# Fitting a two-helix minibinder to a mycobacterial nitroreductase

A tryptophan sits on a helix near the N-terminus of the deazaflavin-dependent nitroreductase of Mycobacteriaceae, flanked by phenylalanines and aliphatic side chains. This surface is the target for a 64-residue minibinder with two helices.

Target sequence: MANSRPRYMDTAAGDFVVKWISRLNTFLYRRGNGTGLGSTIGGIPVALLITTGRKTGQPRTSPLYFLRDGDTVVFAASKGGSDQHPMWYLNLRADPKVKVQIRDETLNLVAREATEDERNLYWPKLVAMYPTYEDYQSWTERKIPLVICEPA

Starting binder: SELDDLIEEGEIAIPMYEHAKEQIIKKYGKDSDKAQERIQIIDDLKAGTQKAIDALKAEKAAAQ

This is the structural model for those sequences.
């Protein structure tokens, strides 16, 4: 039987904190051009993933943990172990052209969902970086997708 | 302003880290390895967040 997601993560208060952290990090990241405060969350480097809002057509920015494997950037669509996909995942499914900012570098990439073999390769590396990803996966029946971003 | 909003909302959000730790302790038991690992992650996140908010407050005060 899967572990229950902590109750505080399913409340309005939990949603407030998560959204606030994202907003704070994005604000600081942009001011420091990917350096200084905002370049990490919990000591782990983050990238800014920029997707096109599927309803508005406007750019949407999400600070995310990432793996970099050569020219490829990998993200987990975990949304903290929620049963729902994060908005940025839905956005890139509608328009796979994304920008990824890592520190002071901005990459123009094309996003797609990882194959099962790619997931088997990258998921353990994401868990090694941020062990909480295993908790997130245990809290949902949704198989957390990995997103592969690579040059066109 | 977005800076003012982030600072104000941070005063509300930062105490909520302690509530999260209480729930982790309740779920896993205070002395368990799982609780201690997760509490450390939250403490690190809280410290980094507090440092960022303190820096923003100092910057705002210096600009006046």
């Amino acid at each position: 039987m899967a572990n229950s997601r902590p109750r505080y993560m399913d409340t309005a208060a939990g949603d407030f904190v998560v959204k606030w952290i994202s907003r704070l990090n994005t604000f600081l990241y942009r001011r420091g051009n990917g350096t200084g405060l905002g370049s990490t969350i919990g000591g782990i480097p983050v990238a800014l993933l920029i997707t096109t809002g599927r309803k508005t057509g406007q750019p949407r920015t999400s600070p995310l943990y990432f793996l970099r494997d050569g020219d490829t950037v990998v993200f987990a669509a975990s949304k903290g172990g929620s049963d729902q996909h994060p908005m940025w995942y839905l956005n890139l499914r509608a328009d796979p052209k994304v920008k990824v900012q890592i520190r002071d570098e901005t990459l123009n990439l094309v996003a797609r969902e990882a194959t099962e073999d790619e997931r088997n390769l990258y998921w353990p590396k994401l868990v090694a970086m941020y062990p909480t990803y295993e908790d997130y996966q245990s809290w949902t029946e949704r198989k957390i997708p990995l997103v592969i971003c690579e040059p066109a | 302003s977005e800076l003012d909003d982030l600072i104000e909302e941070g005063e509300i959000a930062i105490p909520m880290y302690e509530h999260a730790k209480e729930q982790i302790i309740k779920k896993y038991g205070k002395d368990s390895d799982k609780a201690q690992e997760r509490i450390q992650i939250i403490d690190d996140l809280k410290a980094g967040t507090q440092k960022a908010i303190d820096a923003l407050k100092a910057e705002k005060a210096a600009a006046q």

All structures and binding outcomes here are computed, not measured.

At the start, the tryptophan, target W20, touches L6, A13 and I14 on the binder's first helix and T49 and I53 on its second. Binder E9, R38 and E59 form salt bridges with target R23, D135 and R31, respectively. Each mutant is made from, and compared with, the best design so far, called the incumbent. Mutations always refer to the binder.

## 1. A52L

A52, on the second helix, grazes target L24, L28 and L37. If the binder undergoes A52L, its complex is predicted to form less readily. The mutant cannot be placed reliably on the target. Leucine suits these greasy neighbours chemically, so the likely problem is lack of room.

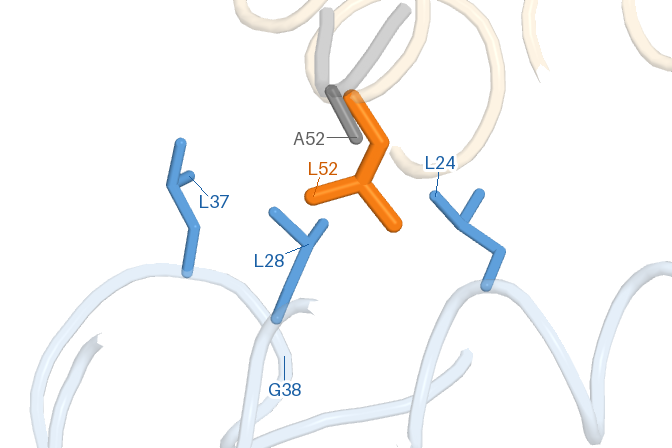
A52L beside target L24, L28 and L37, with the old side chain gray, the new one orange and target residues blue. These views use one predicted model apiece and draw its polar contacts as dashes; a bond that most other predictions lack is treated as absent in the text.

## 2. E9F

E9, on the first helix, lies against target F16 and pairs with target R23. Next to the incumbent, the E9F mutant is predicted to bind worse. Its position on the target is uncertain. An aromatic ring could meet F16, but it cannot form the salt bridge, which may matter more.

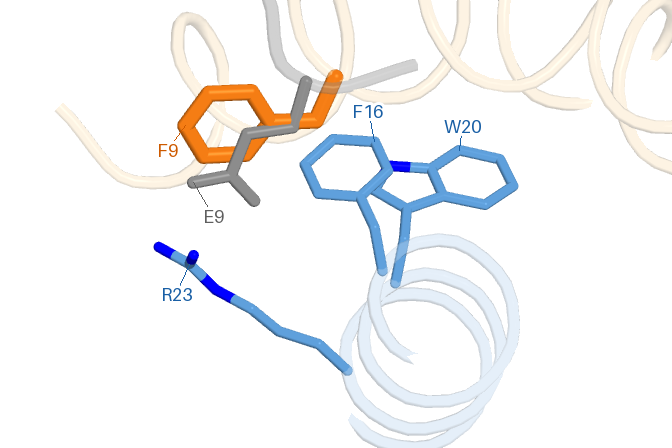
E9F with target F16, W20 and R23.

## 3. I12L

I12, about a turn further along, also rests against target F16. The I12L mutant's predicted affinity decreases, and no dependable complex emerges. Leucine and isoleucine differ only in branching, so side-chain shape may matter here, although the contacts cannot confirm it.

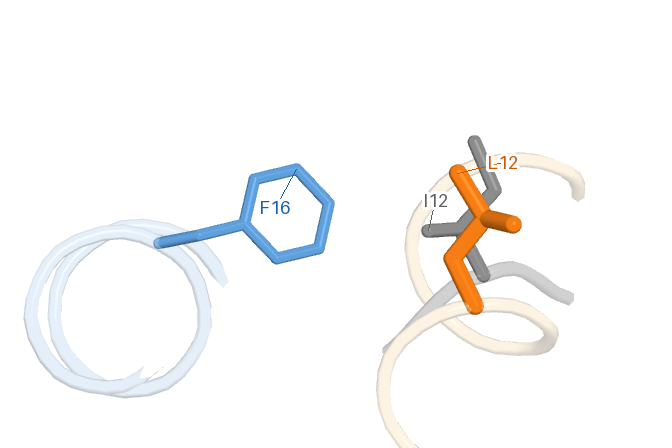
I12L next to target F16.

## 4. E59P

Near the end of the second helix, E59 forms a salt bridge with target R31. With E59P, the complex is expected to form less readily, and its arrangement is unresolved. Proline removes both the charge and a backbone hydrogen-bond donor of the helix; either loss could be responsible.

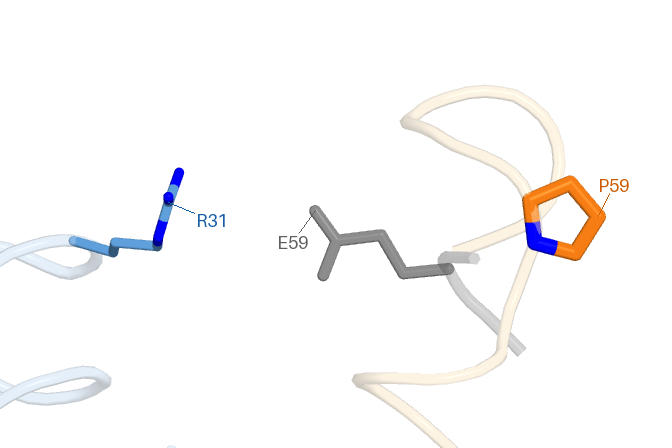
E59P opposite target R31.

## 5. I12Y/L45P

I12 contacts target F16, while L45, on the second helix, brushes target I21, I41 and G42. Compared with the incumbent, I12Y/L45P binds worse in the prediction and has no well-defined placement. Tyrosine may crowd F16 and proline may kink the helix, but the effects cannot be separated.

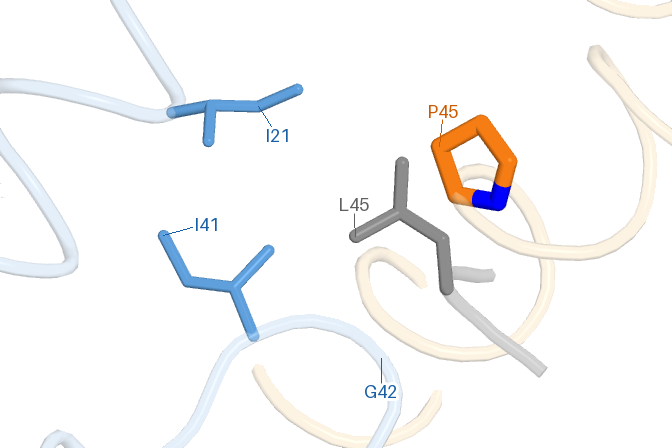
L45P near target I21, I41 and G42.

## 6. K27V

K27, late in the first helix, hydrogen-bonds to the backbone of target S4 in the N-terminal loop. The K27V mutant's predicted affinity increases, and it becomes the incumbent.

V27 settles against target P6. Elsewhere, binder Y17 gains contact with target V17, binder I24 replaces A20 against target Y8, and binder R38 pairs with target E134. A compact nonpolar group against a proline ring plausibly offers more than an exposed hydrogen bond from a flexible lysine.

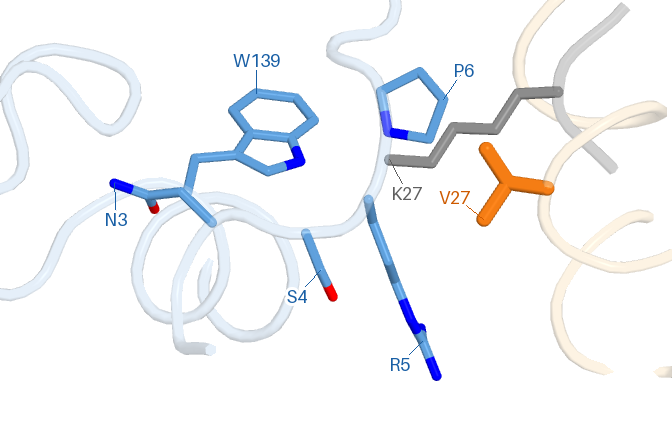
K27V beside target S4, R5, P6 and W139.

## 7. G48S

G48, midway along the second helix, has no lasting contact with the target. If the binder undergoes G48S, the complex is predicted to form more readily, so S48 joins V27 in the incumbent.

The serine hydrogen-bonds to the backbone of target G42. The first helix also adjusts: binder A13, I14 and Y17 engage target F16, W20 and I21, respectively, while binder M16 leaves target F16, Y17 leaves target V17 and I24 leaves target Y8. Serine probably helps by reaching the target loop with little added bulk, and may also steady the helix.

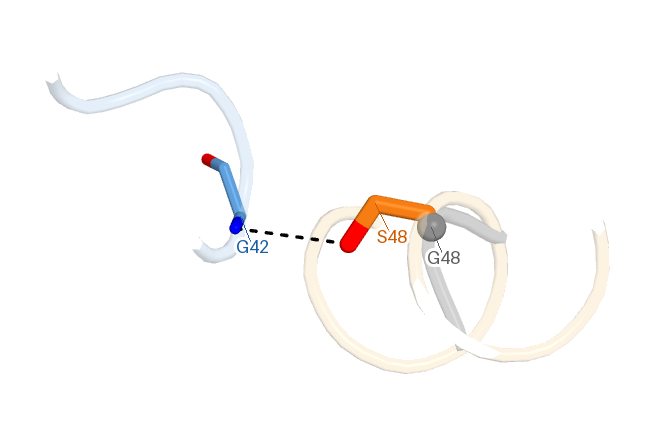
G48S next to target G42.

## 8. Y17G/K34Y

Y17, on the first helix, lies against target I21; K34, on the second, just reaches target E134. Next to the incumbent, Y17G/K34Y is predicted to bind far worse, with no trustworthy docking arrangement. Glycine strips away a large contact surface, and tyrosine removes a positive charge near acidic target residues. Either could contribute.

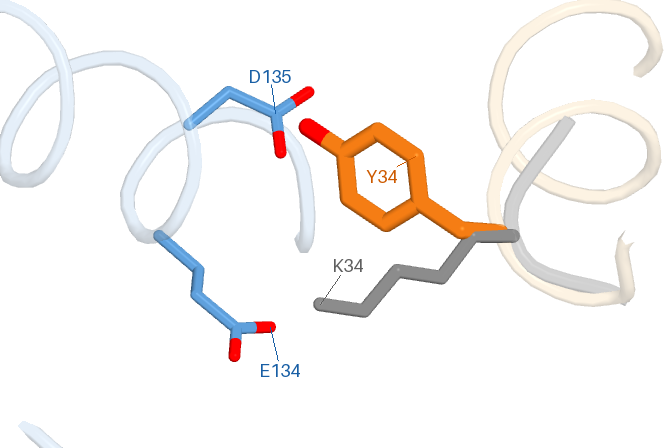
K34Y near target E134 and D135, with the mutant laid onto the earlier design's pose.

## 9. I12N/A20G

On the first helix, I12 meets target F16 and A20 meets target Y8. The I12N/A20G mutant's computed affinity falls sharply, and its binding geometry is undetermined. Both mutations withdraw nonpolar surface from an aromatic partner, and both favor a helix less, so neither can be singled out.

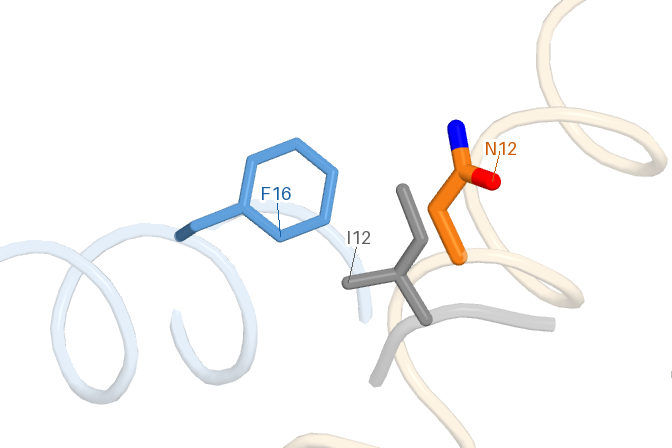
I12N beside target F16.

## 10. I24T

I24, on the first helix, makes no persistent target contact in the incumbent. With I24T, the complex is predicted to form less readily. Threonine makes no persistent contact either, but binder L45 loses target I21 and binder T49 loses target L24. The effect appears indirect, perhaps a shift in how the binder's helices sit together.

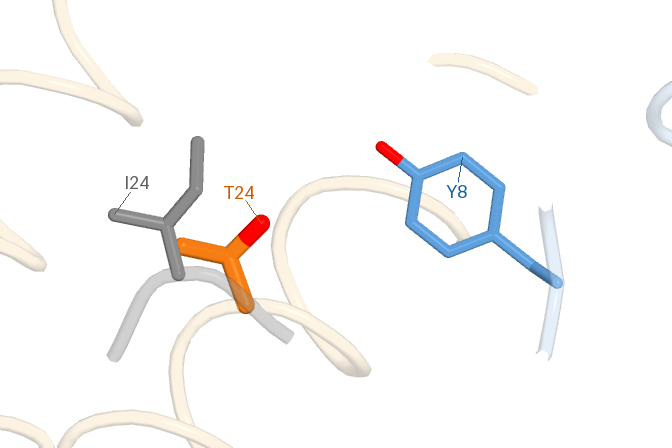
I24T in the vicinity of target Y8.

## 11. K51F

K51, on the second helix, only skims target L37. Against the incumbent, K51F is expected to bind far worse, and the mutant finds no reliable position. Phenylalanine looks a reasonable partner for leucine, and so faint an original contact does not explain the size of the loss.

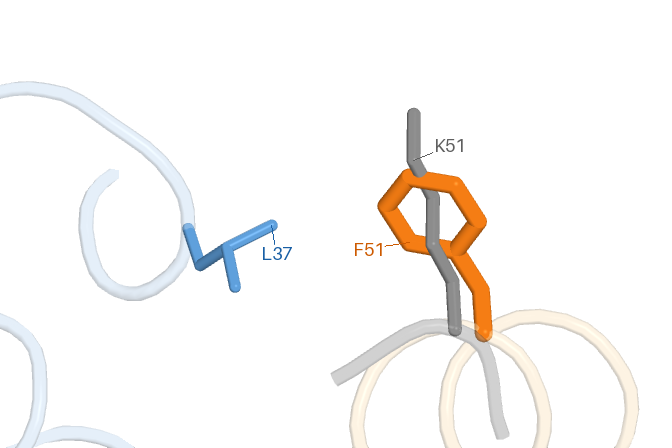
K51F near target L37.

## 12. L45V/E59L

On the second helix, L45 now rests against target I21, and E59 pairs with target R31. The L45V/E59L mutant's predicted affinity drops steeply, leaving the complex poorly defined. Valine may fall short of I21, and leucine cannot form the salt bridge. Their shares of the loss are unknown.

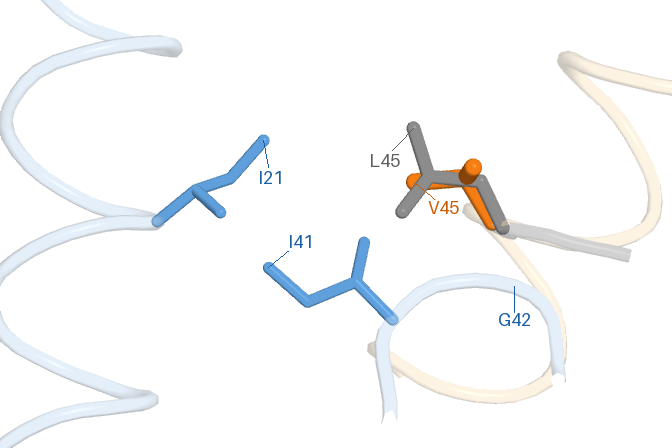
L45V with target I21, I41 and G42.

## 13. D43N

D43, also on the second helix, has no regular partner on the target. If the binder undergoes D43N, the complex is predicted to form about as readily, and the incumbent stays. Asparagine likewise finds no partner, suggesting that this charge matters little to the interface.

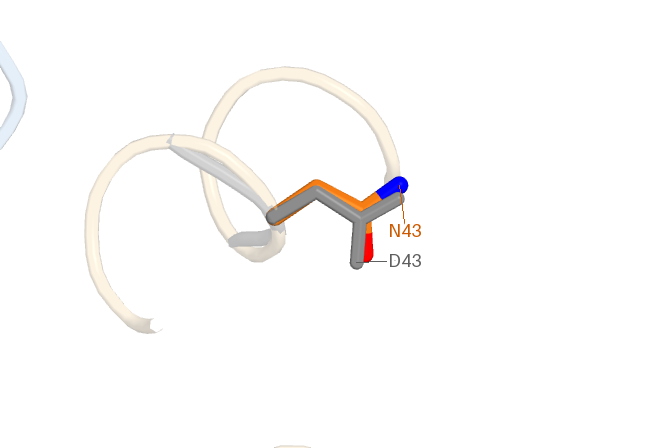
D43N, with no target residue close enough to be drawn.

## 14. E59Q

E59Q swaps the carboxylate paired with target R31 for an amide of similar size. Next to the incumbent, this mutant is predicted to bind far worse.

Q59 loses the salt bridge and merely brushes target F27. Binder M16 gains target M9 and F16, and binder I24 gains target Y8, but binder A13, I14 and Y17 part from target F16, W20 and I21. Because glutamine keeps the shape and suits a helix, the missing charge is the likeliest cause, consistent with the mutants carrying proline or leucine here.

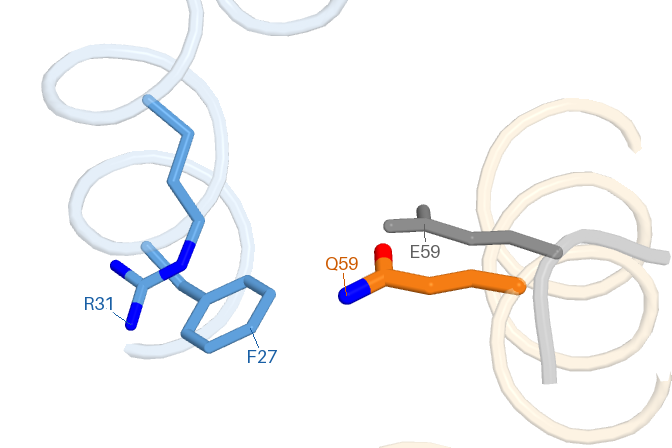
E59Q with target F27 and R31.

## 15. L6F

L6, early in the first helix, nestles among target R23, L24 and F27 and shares a backbone hydrogen bond with target W20. The L6F mutant's modelled affinity decreases.

F6 keeps these partners, yet binder A13 loses target F16 and W20, and binder I14 also loses W20. Binder M16, Y17 and I24 instead gain target F16, V17 and Y8. The larger ring probably levers the helix away from the tryptophan.

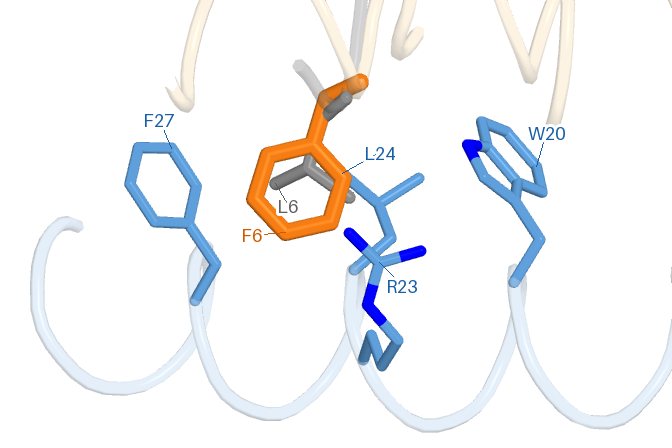
L6F among target W20, R23, L24 and F27.

## 16. D5W/R38T

D5, on the first helix, lightly touches target R23. R38, on the second, pairs with target D135, leans on target P131 and hydrogen-bonds to that proline's backbone. With D5W/R38T, the complex is expected to form much less readily, and no convincing arrangement appears. Threonine lacks arginine's reach and charge, but the bulky tryptophan may also contribute.

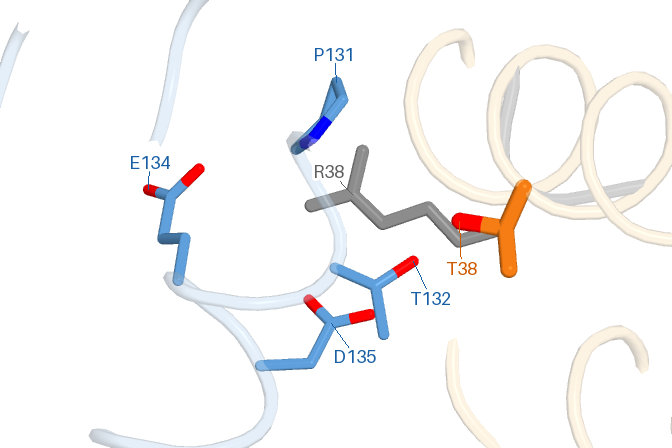
R38T near target P131, T132, E134 and D135, with the mutant laid onto the earlier design's pose.

## 17. L6V/E37Q

L6 contacts target W20, R23, L24 and F27, while E37, on the second helix, lies against target P131. Relative to the incumbent, L6V/E37Q is predicted to bind far worse.

V6 retains only F27, and Q37 has no stable partner. Binder I14, Y17 and R38 lose their packing with target W20, I21 and P131, although binder M16 gains target F16. Valine seems too short to fill leucine's place, but E37Q may share responsibility.

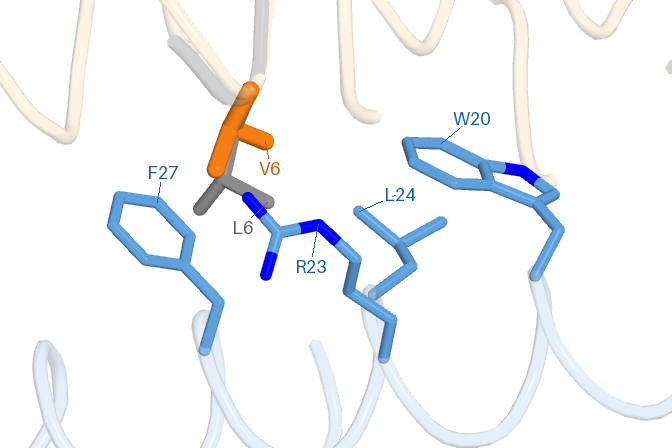
L6V with target W20, R23, L24 and F27, the old binder laid onto the new pose.

## 18. I24T/T49D

I24 has no consistent target contact, whereas T49, on the second helix, touches target W20 and L24. The I24T/T49D mutant's predicted affinity increases, and both mutations pass into the incumbent.

T24 grazes target P6, and D49 keeps W20 but not L24. Binder M16, H19 and V27 gain target F16, Y8 and S4. Binder Y17 and E37 release target I21 and P131, and binder Y28 loses a hydrogen bond to target D135.

Since I24T alone is unfavorable, the gain presumably involves T49D, by itself or in combination. The contacts do not explain why aspartate suits so nonpolar a spot.

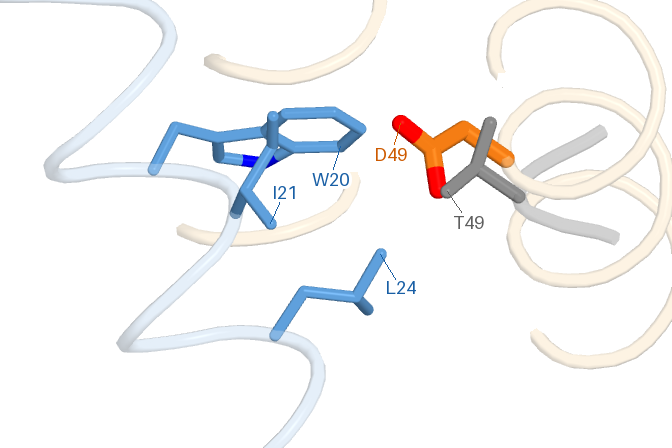
T49D beside target W20, I21 and L24.

## 19. R38S

In the new incumbent, R38 pairs with target D135 and lies against target W139. If the binder undergoes R38S, the complex is predicted to form less readily, so arginine stays.

S38 holds no target residue. Binder Q23 also loses target P6, and binder V27 loses target S4 and R5. As the mutant carrying R38T also suggests, a long, positive side chain probably secures this end of the interface.

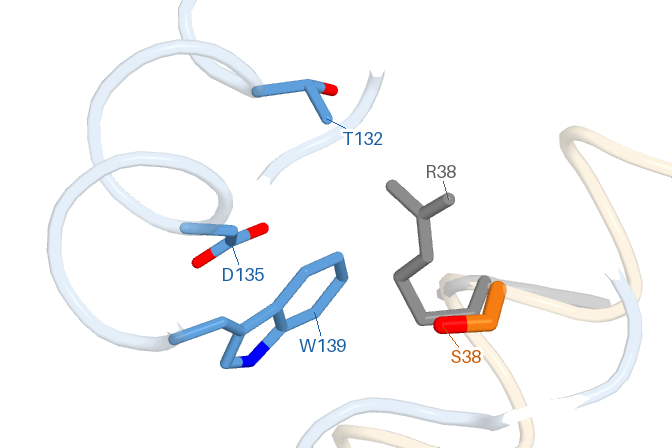
R38S opposite target T132, D135 and W139.

## What this target wants from a binder

The best design overall is I24T/K27V/G48S/T49D. It is predicted to bind far better than the starting binder, with a confidently modelled interface.

Final binder: SELDDLIEEGEIAIPMYEHAKEQTIKVYGKDSDKAQERIQIIDDLKASDQKAIDALKAEKAAAQ

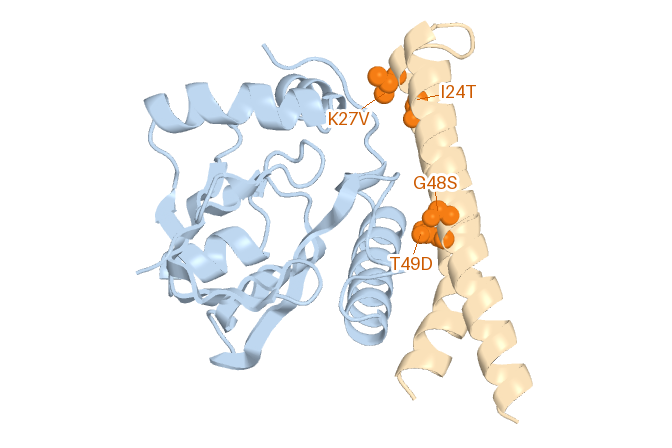
The final complex, with the target pale blue, the binder pale orange and side chains that differ from the start as orange spheres.

The predictions favor a closely fitted, mostly nonpolar centre. Binder L6, A13, I14, D49 and I53 surround target W20, while binder I12 and M16 cover target F16 and binder Y17 meets target V17. Shape appears to count as much as hydrophobicity: leucine is preferred at binder position 6, isoleucine at 12 and alanine at 52.

Around that centre, they favor complementary charges: binder E9 against target R23, binder E59 against target R31, and binder R38 against target D135. The case is clearest at position 59, where even glutamine brings a large predicted loss.

Toward the target's loops, the predictions favor small side chains. Valine at binder position 27 fits against target P6. Serine at 48 hydrogen-bonds to target G42 when introduced, although that bond is not evident in the final complex. Binder T24 and D49 are supported only as a pair.

The changes to avoid, on these predictions, are removing the salt bridges, adding bulk at binder positions 6, 51 or 52, and probably placing proline or glycine within the helices.